# Designing a nanobody against a SpoIIAA-like protein

The target was a SpoIIAA-like protein from Gammaproteobacteria, possibly represented here by just one of its domains. The binder was a nanobody of 118 residues. All structures were computed, and each edit's effect was judged from the predicted interface rather than measured.

Target sequence: MTKSVSPLINEILSVKTNEQTRCIEIQVAGVLKSDDVIHLLEQIKAAQPENQVYSRLYDFSEIDIDVSVQEFDRILSHAQKLFKVRGVIYKAAFVALDPFVRQLAELYKSASRPYGFNDIECFSSVGEAKAWLAEK

Starting nanobody: QVQLQESGGGLVQAGGSLRLSCAASGTIFELLDFGWYRQAPGKERELVAGINRGGLTVYADSVKSRFTISRDNAKNTVYLQMNSLKPEDTAVYYCAAKSVRGLHDYYWGQGTQVTVSS

Backbone model:
């Protein structure tokens, strides 16, 4: 049975803070539009204590991204304003199988370099992502 | 079902250019995301360039700045402009499409051969 993409467009299944690992774990399904991504970024900001640097685990195995190039640029600018911390490295793991989504993660990594160093990697499973995030 | 037909492949000297076309039919073109993939002999098929229904593009590092993907909704056609071609670009190039309703359902064209001679 093929999973149907709902007219509701997104299902933020969970945004959970794991205080033991200091990681924000994100699970989303469906079609993400620009406003959905902006909302998600704000939820992640709210889930992170102000003076602390948490890693991120994005489970994007069930998403499709429906944004224009102009909307993507706006998303990048917003993320930079929300999470930019000079000299601080954020580990971010993306779980994705769709080659387009994987290549978008690479684009995000490249676009983030001028404003800080983000340690970003993409994996095919949550298990691999968690193992990588647990390394120093 | 979605039908894809590639054209524009051929033999070209290193440093040259080719433009591939992918004509799509069988559904509403504007609801499709597209990608150009390539497969060289003995290698796995790889994404070369992608364009979603909103026009957002991605590129493999090996082709960045040399290749440009575009779409023409009026002609139901996706293009891959390939400049500064290298022998390493020699492969069969496939157009692929995904509908908004099928997250993992890809439709594939038959492929078009691109051969770059030194």
């Amino acid at each position: 049975m093929t999973k149907s993409v709902s007219p509701l467009i997104n299902e933020i299944l969970s945004v959970k803070t794991n205080e033991q690992t200091r990681c924000i774990e994100i699970q989303v399904a469906g079609v993400l539009k620009s406003d959905d991504v902006i909302h998600l970024l704000e939820q992640i900001k709210a889930a992170q204590p102000e003076n602390q640097v948490y890693s991120r685990l994005y489970d994007f195995s069930e998403i499709d991204i429906d944004v224009s190039v102009q909307e993507f640029d706006r998303i990048l600018s917003h993320a930079q304003k929300l999470f930019k911390v000079r000299g601080v490295i954020y580990k971010a793991a993306f779980v994705a199988l769709d080659p387009f989504v994987r290549q978008l993660a690479e684009l995000y990594k490249s676009a983030s370099r001028p404003y800080g160093f983000n340690d970003i990697e993409c994996f095919s499973s949550v298990g691999e992502a968690k193992a990588w995030l647990a390394e120093k | 079902q979605v039908q894809l037909q590639e054209s524009g492949g051929g033999l070209v000297q290193a440093g040259g250019s080719l433009r591939l076309s992918c004509a799509a039919s069988g559904t509403i073109f504007e609801l499709l995301d597209f990608g150009w993939y390539r497969q060289a002999p003995g290698k796995e098929r790889e994404l070369v360039a992608g364009i979603n229904r909103g026009g957002l593009t991605v590129y493999a590092d090996s082709v960045k700045s040399r290749f440009t993907i575009s779409r023409d909704n009026a002609k139901n056609t996706v293009y891959l402009q390939m400049n500064s071609l290298k022998p390493e670009d020699t492969a069969v190039y496939y157009c692929a499409a995904k509908s908004v309703r099928g997250l993992h359902d890809y439709y594939w064209g038959q492929g078009t051969q691109v051969t770059v001679s030194s």

Numbering runs sequentially along each chain, without an antibody numbering scheme. Edited residues always belong to the binder.

The target's site combined an acidic loop, including E62, D64 and D66, with nearby D98 and a largely hydrophobic helical surface formed by V69, F72, P99, F100 and L104. In the starting nanobody, CDR2 residues L56 and V58 lay on that surface, while framework residues Y37 and L47 rested against the target's P99. The binder's R53 and K98 formed salt bridges with the target's acids.

Each mutant was made from the running best and compared with it.

## L56→Y and T57→V

With L56→Y and T57→V in CDR2, the mutant was a much poorer predicted binder. Leucine had packed against the target's V69, F72 and L104. Tyrosine kept V69 and F72 but traded L104 for F100 and Q103, while valine lost threonine's faint touch on the target's L107. The pose shifted, and binder V58 also left the target's L104. The larger ring may have fitted poorly, though neither edit was tested alone. The start remained the running best.

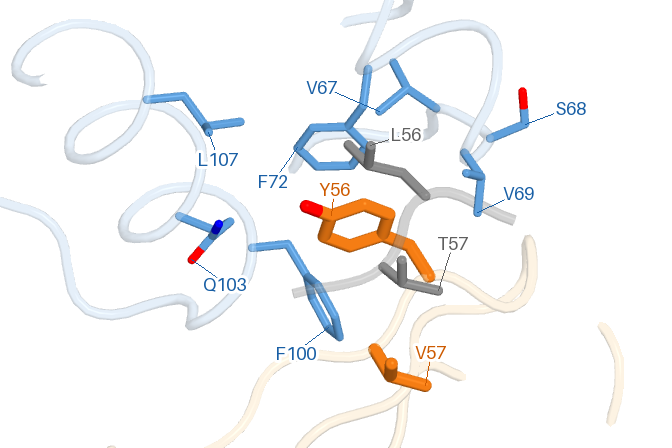
L56→Y and T57→V near target V69, F72, F100 and Q103, with old side chains gray, new ones orange and target residues blue. Throughout, dashed lines are the polar contacts of just the one model drawn; only those that persist from model to model count as bonds in the text.

## R53→L, R101→M and D105→F

Predicted affinity was far lower after R53→L in CDR2 with R101→M and D105→F in CDR3, and the edits were dropped. The mutant could not be placed reliably on the target. R53 had formed a salt bridge with the target's D64, which leucine cannot do, making it a plausible cause. Binder R101 had only grazed the target, and D105 had made no lasting contact.

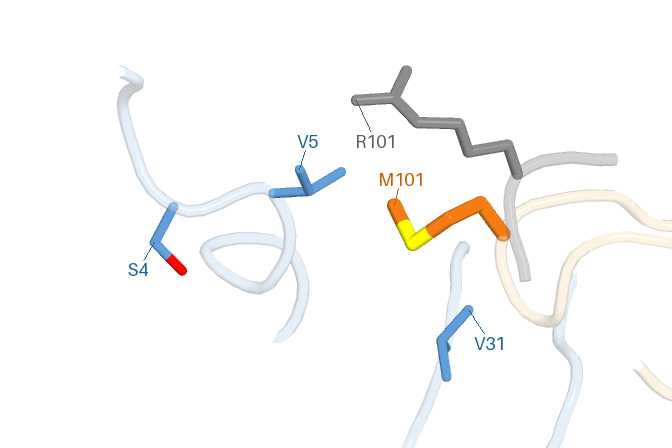
R101→M beside target S4, V5 and V31.

## R101→K and D105→Y

The CDR3 pair R101→K and D105→Y gave a poorer predicted binder and was not kept. Lysine lost arginine's marginal contact with the target's T2, and neither side chain at 105 engaged the target consistently. These small differences did not explain the decline.

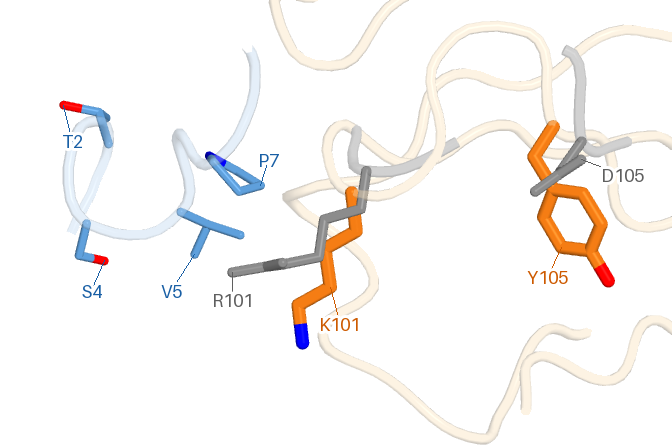
R101→K and D105→Y with target T2, S4, V5 and P7.

## I51→Y, R53→K and Y106→F

Combining I51→Y and R53→K in CDR2 with Y106→F in CDR3 lowered predicted affinity sharply, so the start still stood. No dependable pose emerged. Lysine preserved the charge that had paired with the target's D64, but phenylalanine lacked the hydroxyl suited to hydrogen bonding with the target's D98. Tyrosine added bulk where I51 had just brushed the target's F100. Any of these could have contributed.

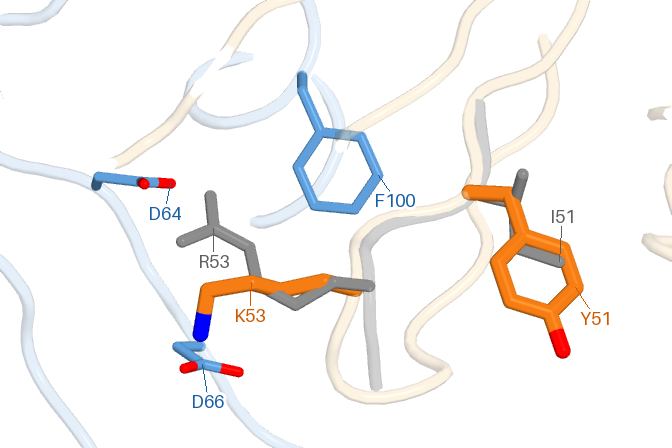
R53→K and I51→Y, laid onto the earlier pose, near target D64, D66 and F100.

## D33→N, G54→R and R101→G

With D33→N in CDR1, G54→R in CDR2 and R101→G in CDR3, the mutant was a better predicted binder and became the running best. Asparagine removed a negative charge that had sat close to the target's D64. Where glycine had only skimmed the target, R54 packed along its D66, V67 and S68, hydrogen bonded to the D66 backbone and formed a salt bridge with E71. The backbone of binder G101 hydrogen bonded to the target's D64.

The pose shifted, and binder R53 switched its salt bridge from the target's D64 to D66, also approaching the like-charged K33. A better match to the acidic surface probably helped, but no single edit could take the credit.

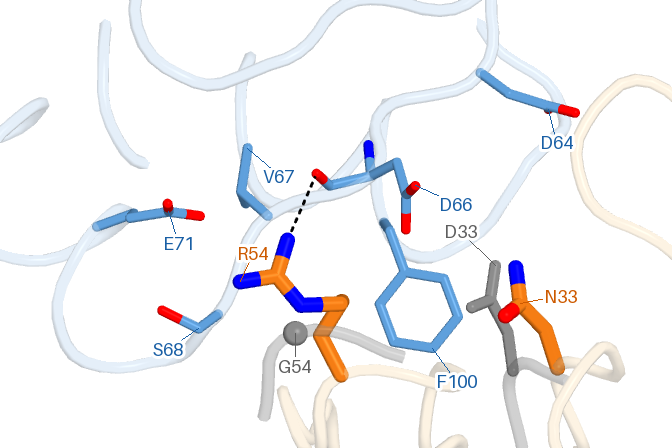
G54→R and D33→N among target D64, D66, E71 and F100.

## T57→A and K98→R

Predicted affinity was higher with T57→A in CDR2 and K98→R in CDR3, and both were carried forward. Arginine kept lysine's salt bridges to the target's D64 and D98, and its broad guanidinium group may have spanned them more comfortably. Position 57 lost a backbone hydrogen bond to the target's Q103, with alanine only grazing L107. Elsewhere, binder N33 gained a hydrogen bond to the target's D64, and binder Y37 and L56 regained packing on the target's P99 and L104, respectively, which the previous shift had cost them. The two edits' contributions could not be separated.

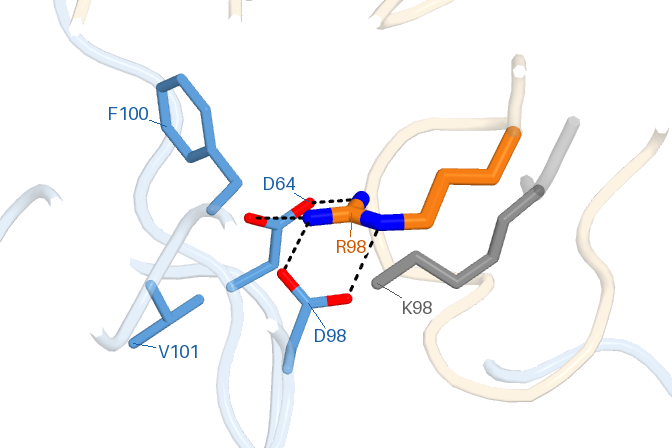
K98→R with target D64, D98, F100 and V101.

## G50→Q and Y107→R

G50→Q in CDR2 and Y107→R in CDR3 made a poorer predicted binder, and neither was retained. Glutamine packed on the target's F100 and hydrogen bonded to its backbone, where glycine had hardly touched. Position 107 stayed out of steady contact. However, binder N33 lost its hydrogen bond to the target's D64, so filling this space may have disturbed a more useful interaction.

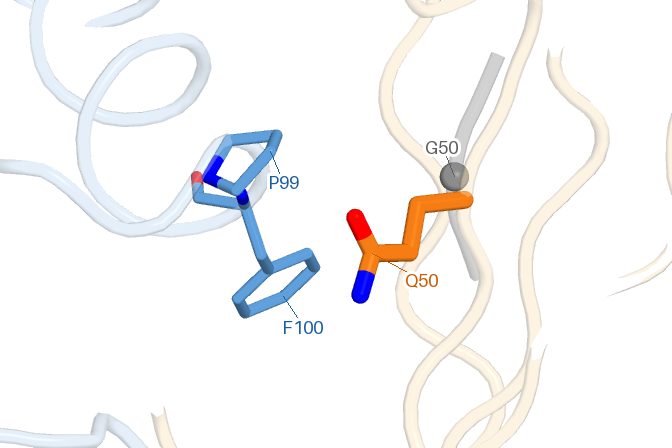
G50→Q beside target P99 and F100.

## L56→Y and Y107→S

Pairing L56→Y in CDR2 with Y107→S in CDR3 left predicted affinity much lower, and the running best was unchanged. Tyrosine again kept the target's V69 and F72 and reached Q103, but both it and binder V58 lost the target's L104. Serine, like the tyrosine it replaced, made no stable contact. The repeated pattern suggested that the ring at 56 fitted less well than leucine.

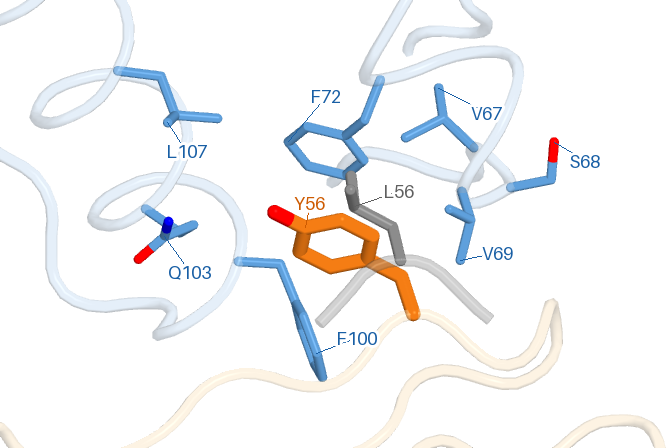
L56→Y near target V69, F72, F100 and Q103.

## R53→D, V58→H and V100→Q

The mutant carrying R53→D and V58→H in CDR2 and V100→Q in CDR3 was a far poorer predicted binder and was set aside. Its position on the target was uncertain. Aspartate put a negative charge where arginine had paired with the target's D66. The other edits introduced larger, polar side chains where V58 had packed on the target's F100, Q103 and L104, and V100 on the target's V31 and D66. Both repulsion and disrupted packing were plausible causes.

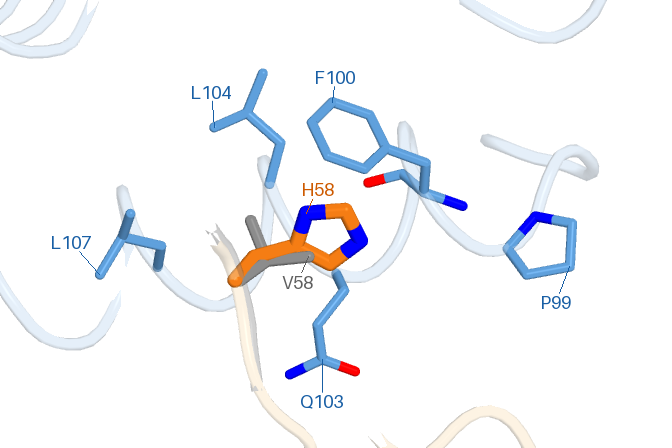
V58→H, laid onto the earlier pose, near target F100, Q103 and L104.

## G50→E and L103→Y

Predicted affinity fell steeply with G50→E in CDR2 and L103→Y in CDR3, which were discarded. No convincing complex was predicted. Glutamate introduced charge and bulk at a position that had lain beside the target's hydrophobic F100. Binder L103 had nestled against the target's E62, I63, D64 and D98, where tyrosine may have been too large.

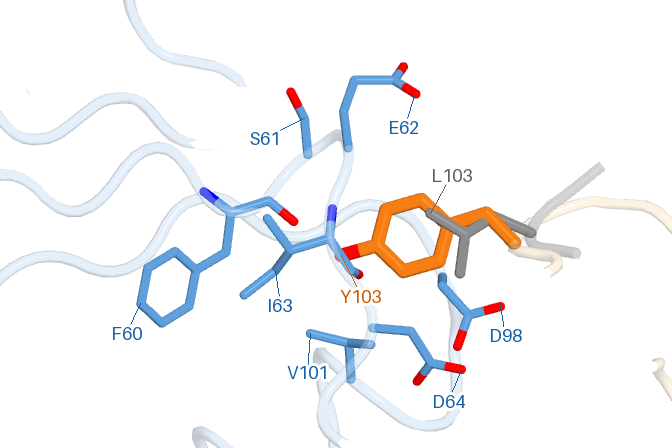
L103→Y, laid onto the earlier pose, among target E62, I63, D64 and D98.

## R98→L and Y106→I

A much poorer predicted binder resulted from R98→L and Y106→I in CDR3, so both were rejected. The salt bridges from binder R98 to the target's D64 and D98 disappeared, as did the hydrogen bond from binder Y106 to the target's D98. In a different pose, leucine lay on the target's P99 and Q103, and isoleucine on its R102. The polar contacts had probably helped orient the nanobody.

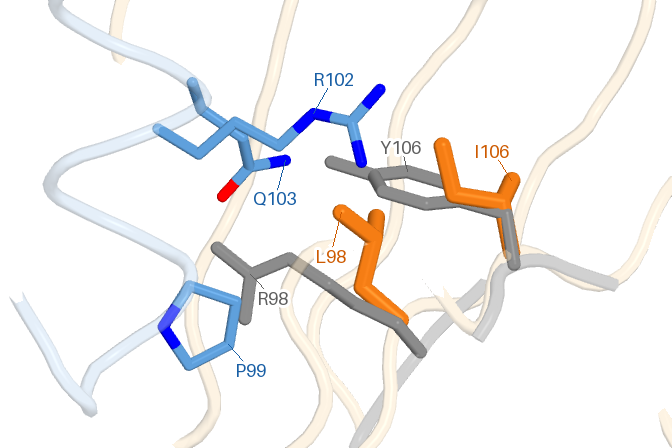
R98→L and Y106→I near target P99, R102 and Q103, with the old binder laid onto the new pose.

## L56→M and G101→A

L56→M in CDR2 with G101→A in CDR3 produced far lower predicted affinity, and the running best held. Methionine kept leucine's partners, the target's V69, F72 and L104. Alanine lost glycine's backbone hydrogen bond to the target's D64, while binder V100 and L103 lost the target's D66 and D98, respectively. This pointed toward a CDR3 shape that depended on glycine's flexibility, although methionine could not be ruled out.

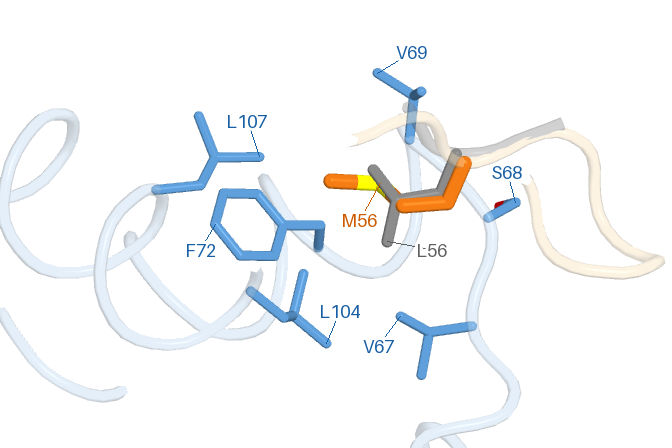
L56→M with target V69, F72 and L104.

## A57→P, G101→F and Y106→F

With A57→P in CDR2 and G101→F and Y106→F in CDR3, the mutant was a much poorer predicted binder and went no further. Proline grazed the target's V69 instead of L107. Neither phenylalanine held a contact, so the hydrogen bonds to the target's D64 and D98 were lost. Binder V100 and L103 also lost packing, echoing the alanine edit at 101.

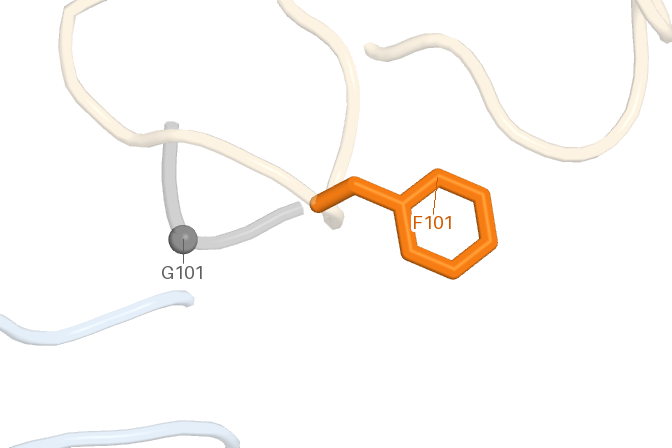
G101→F, with the old binder laid onto the new pose and no target residue close enough to draw.

## R98→Y and G101→E

Predicted affinity was lower for R98→Y and G101→E in CDR3, and these were not adopted. Tyrosine exchanged arginine's salt bridges for packing on the target's L97 and D98 and a hydrogen bond to its S61 backbone. Glutamate lost glycine's bond to the target's D64. The pose shifted, separating binder R54 from the target's E71. A more negative CDR3 probably suited this acidic site less well.

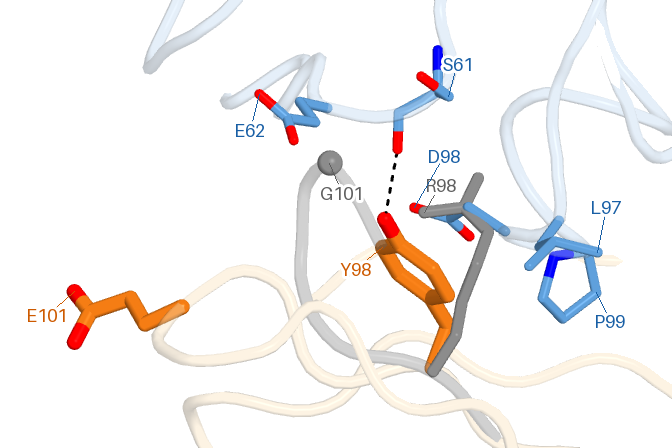
R98→Y and G101→E near target S61, L97 and D98, with the old binder laid onto the new pose.

## R53→Y, L56→M and A57→I

The CDR2 edits R53→Y, L56→M and A57→I yielded a far poorer predicted binder and were not carried forward. Tyrosine replaced the salt bridge to the target's D66 with a hydrogen bond and packing. Methionine kept the target's F72 but left V69 and L104 for I65, F100 and Q103, while isoleucine lost alanine's slight contact. Binder R54 gained a salt bridge to the target's D66, which apparently did not compensate.

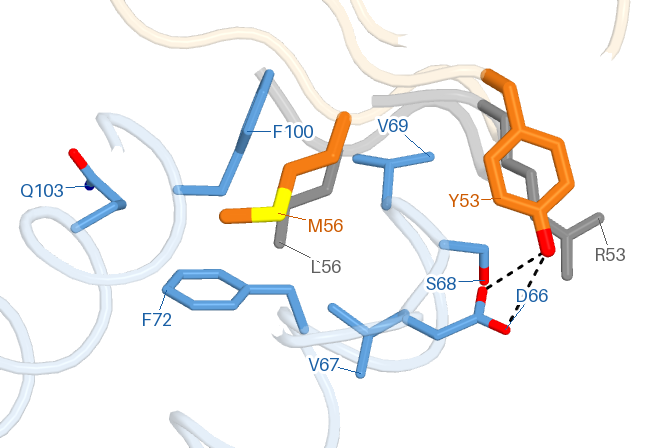
L56→M and R53→Y near target D66, V69, F72 and F100.

## R53→Y, L103→I and Y106→F

R53→Y in CDR2 with L103→I and Y106→F in CDR3 brought much lower predicted affinity, leaving the running best in place. The mutant had no trustworthy pose. It lacked the charge that had paired with the target's D66 and the hydroxyl facing the target's D98, and isoleucine reshaped the side chain that had fitted against the acidic loop. Their separate effects were unknown.

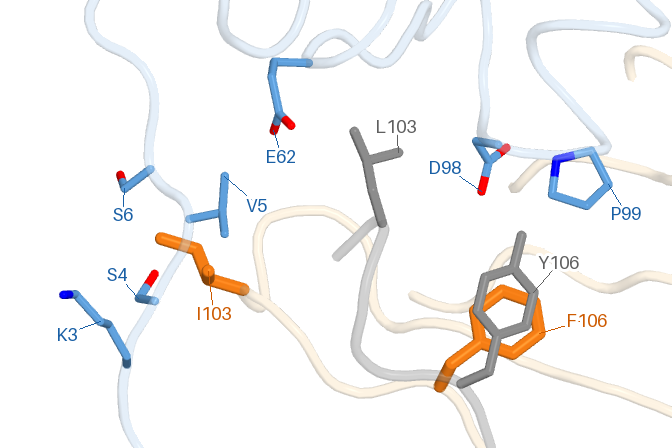
L103→I and Y106→F, laid onto the earlier pose, near target E62, D98 and P99.

## The overall best design

The best design carried D33→N, G54→R, T57→A, K98→R and R101→G. It was a much better predicted binder than the start, with a confidently modelled interface.

Final sequence: QVQLQESGGGLVQAGGSLRLSCAASGTIFELLNFGWYRQAPGKERELVAGINRRGLAVYADSVKSRFTISRDNAKNTVYLQMNSLKPEDTAVYYCAARSVGGLHDYYWGQGTQVTVSS

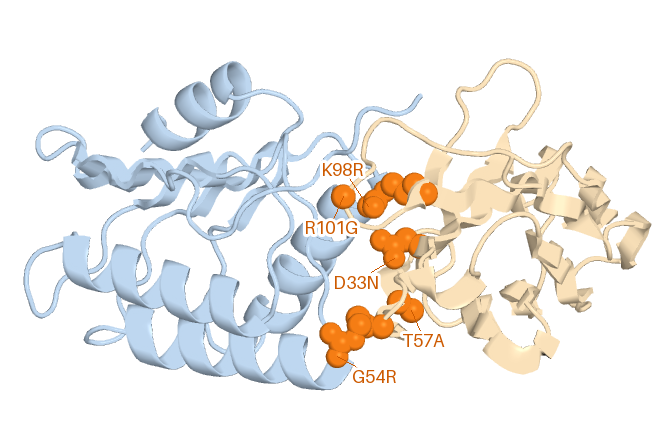
The whole final complex, with the target pale blue, the binder pale orange and side chains that differ from the start as orange spheres.

## What this target wants from a binder

The predictions favored positive and hydrogen-bonding groups facing the target's acids. Binder R98 bridged the target's D64 and D98, while binder R53 and R54 paired with the target's D66 and E71, respectively. Neutral N33 and the G101 backbone on the binder engaged the target's D64, and binder Y106 bonded to the target's D98.

For packing, they favored moderate aliphatic side chains: binder L56 and V58 on the helical surface, and binder V100 and L103 against the loops. Framework Y37 and L47 covered the target's P99, and the binder's positions 50 and 57 stayed small.

The predictions disfavored negative charge near the acidic loop, replacing the arginines at binder positions 53 and 98, tyrosine at 56, any tested replacement of G101, and losing the hydroxyl at 106. Because every mutant combined edits, these preferences were inferred from patterns rather than isolated at single positions.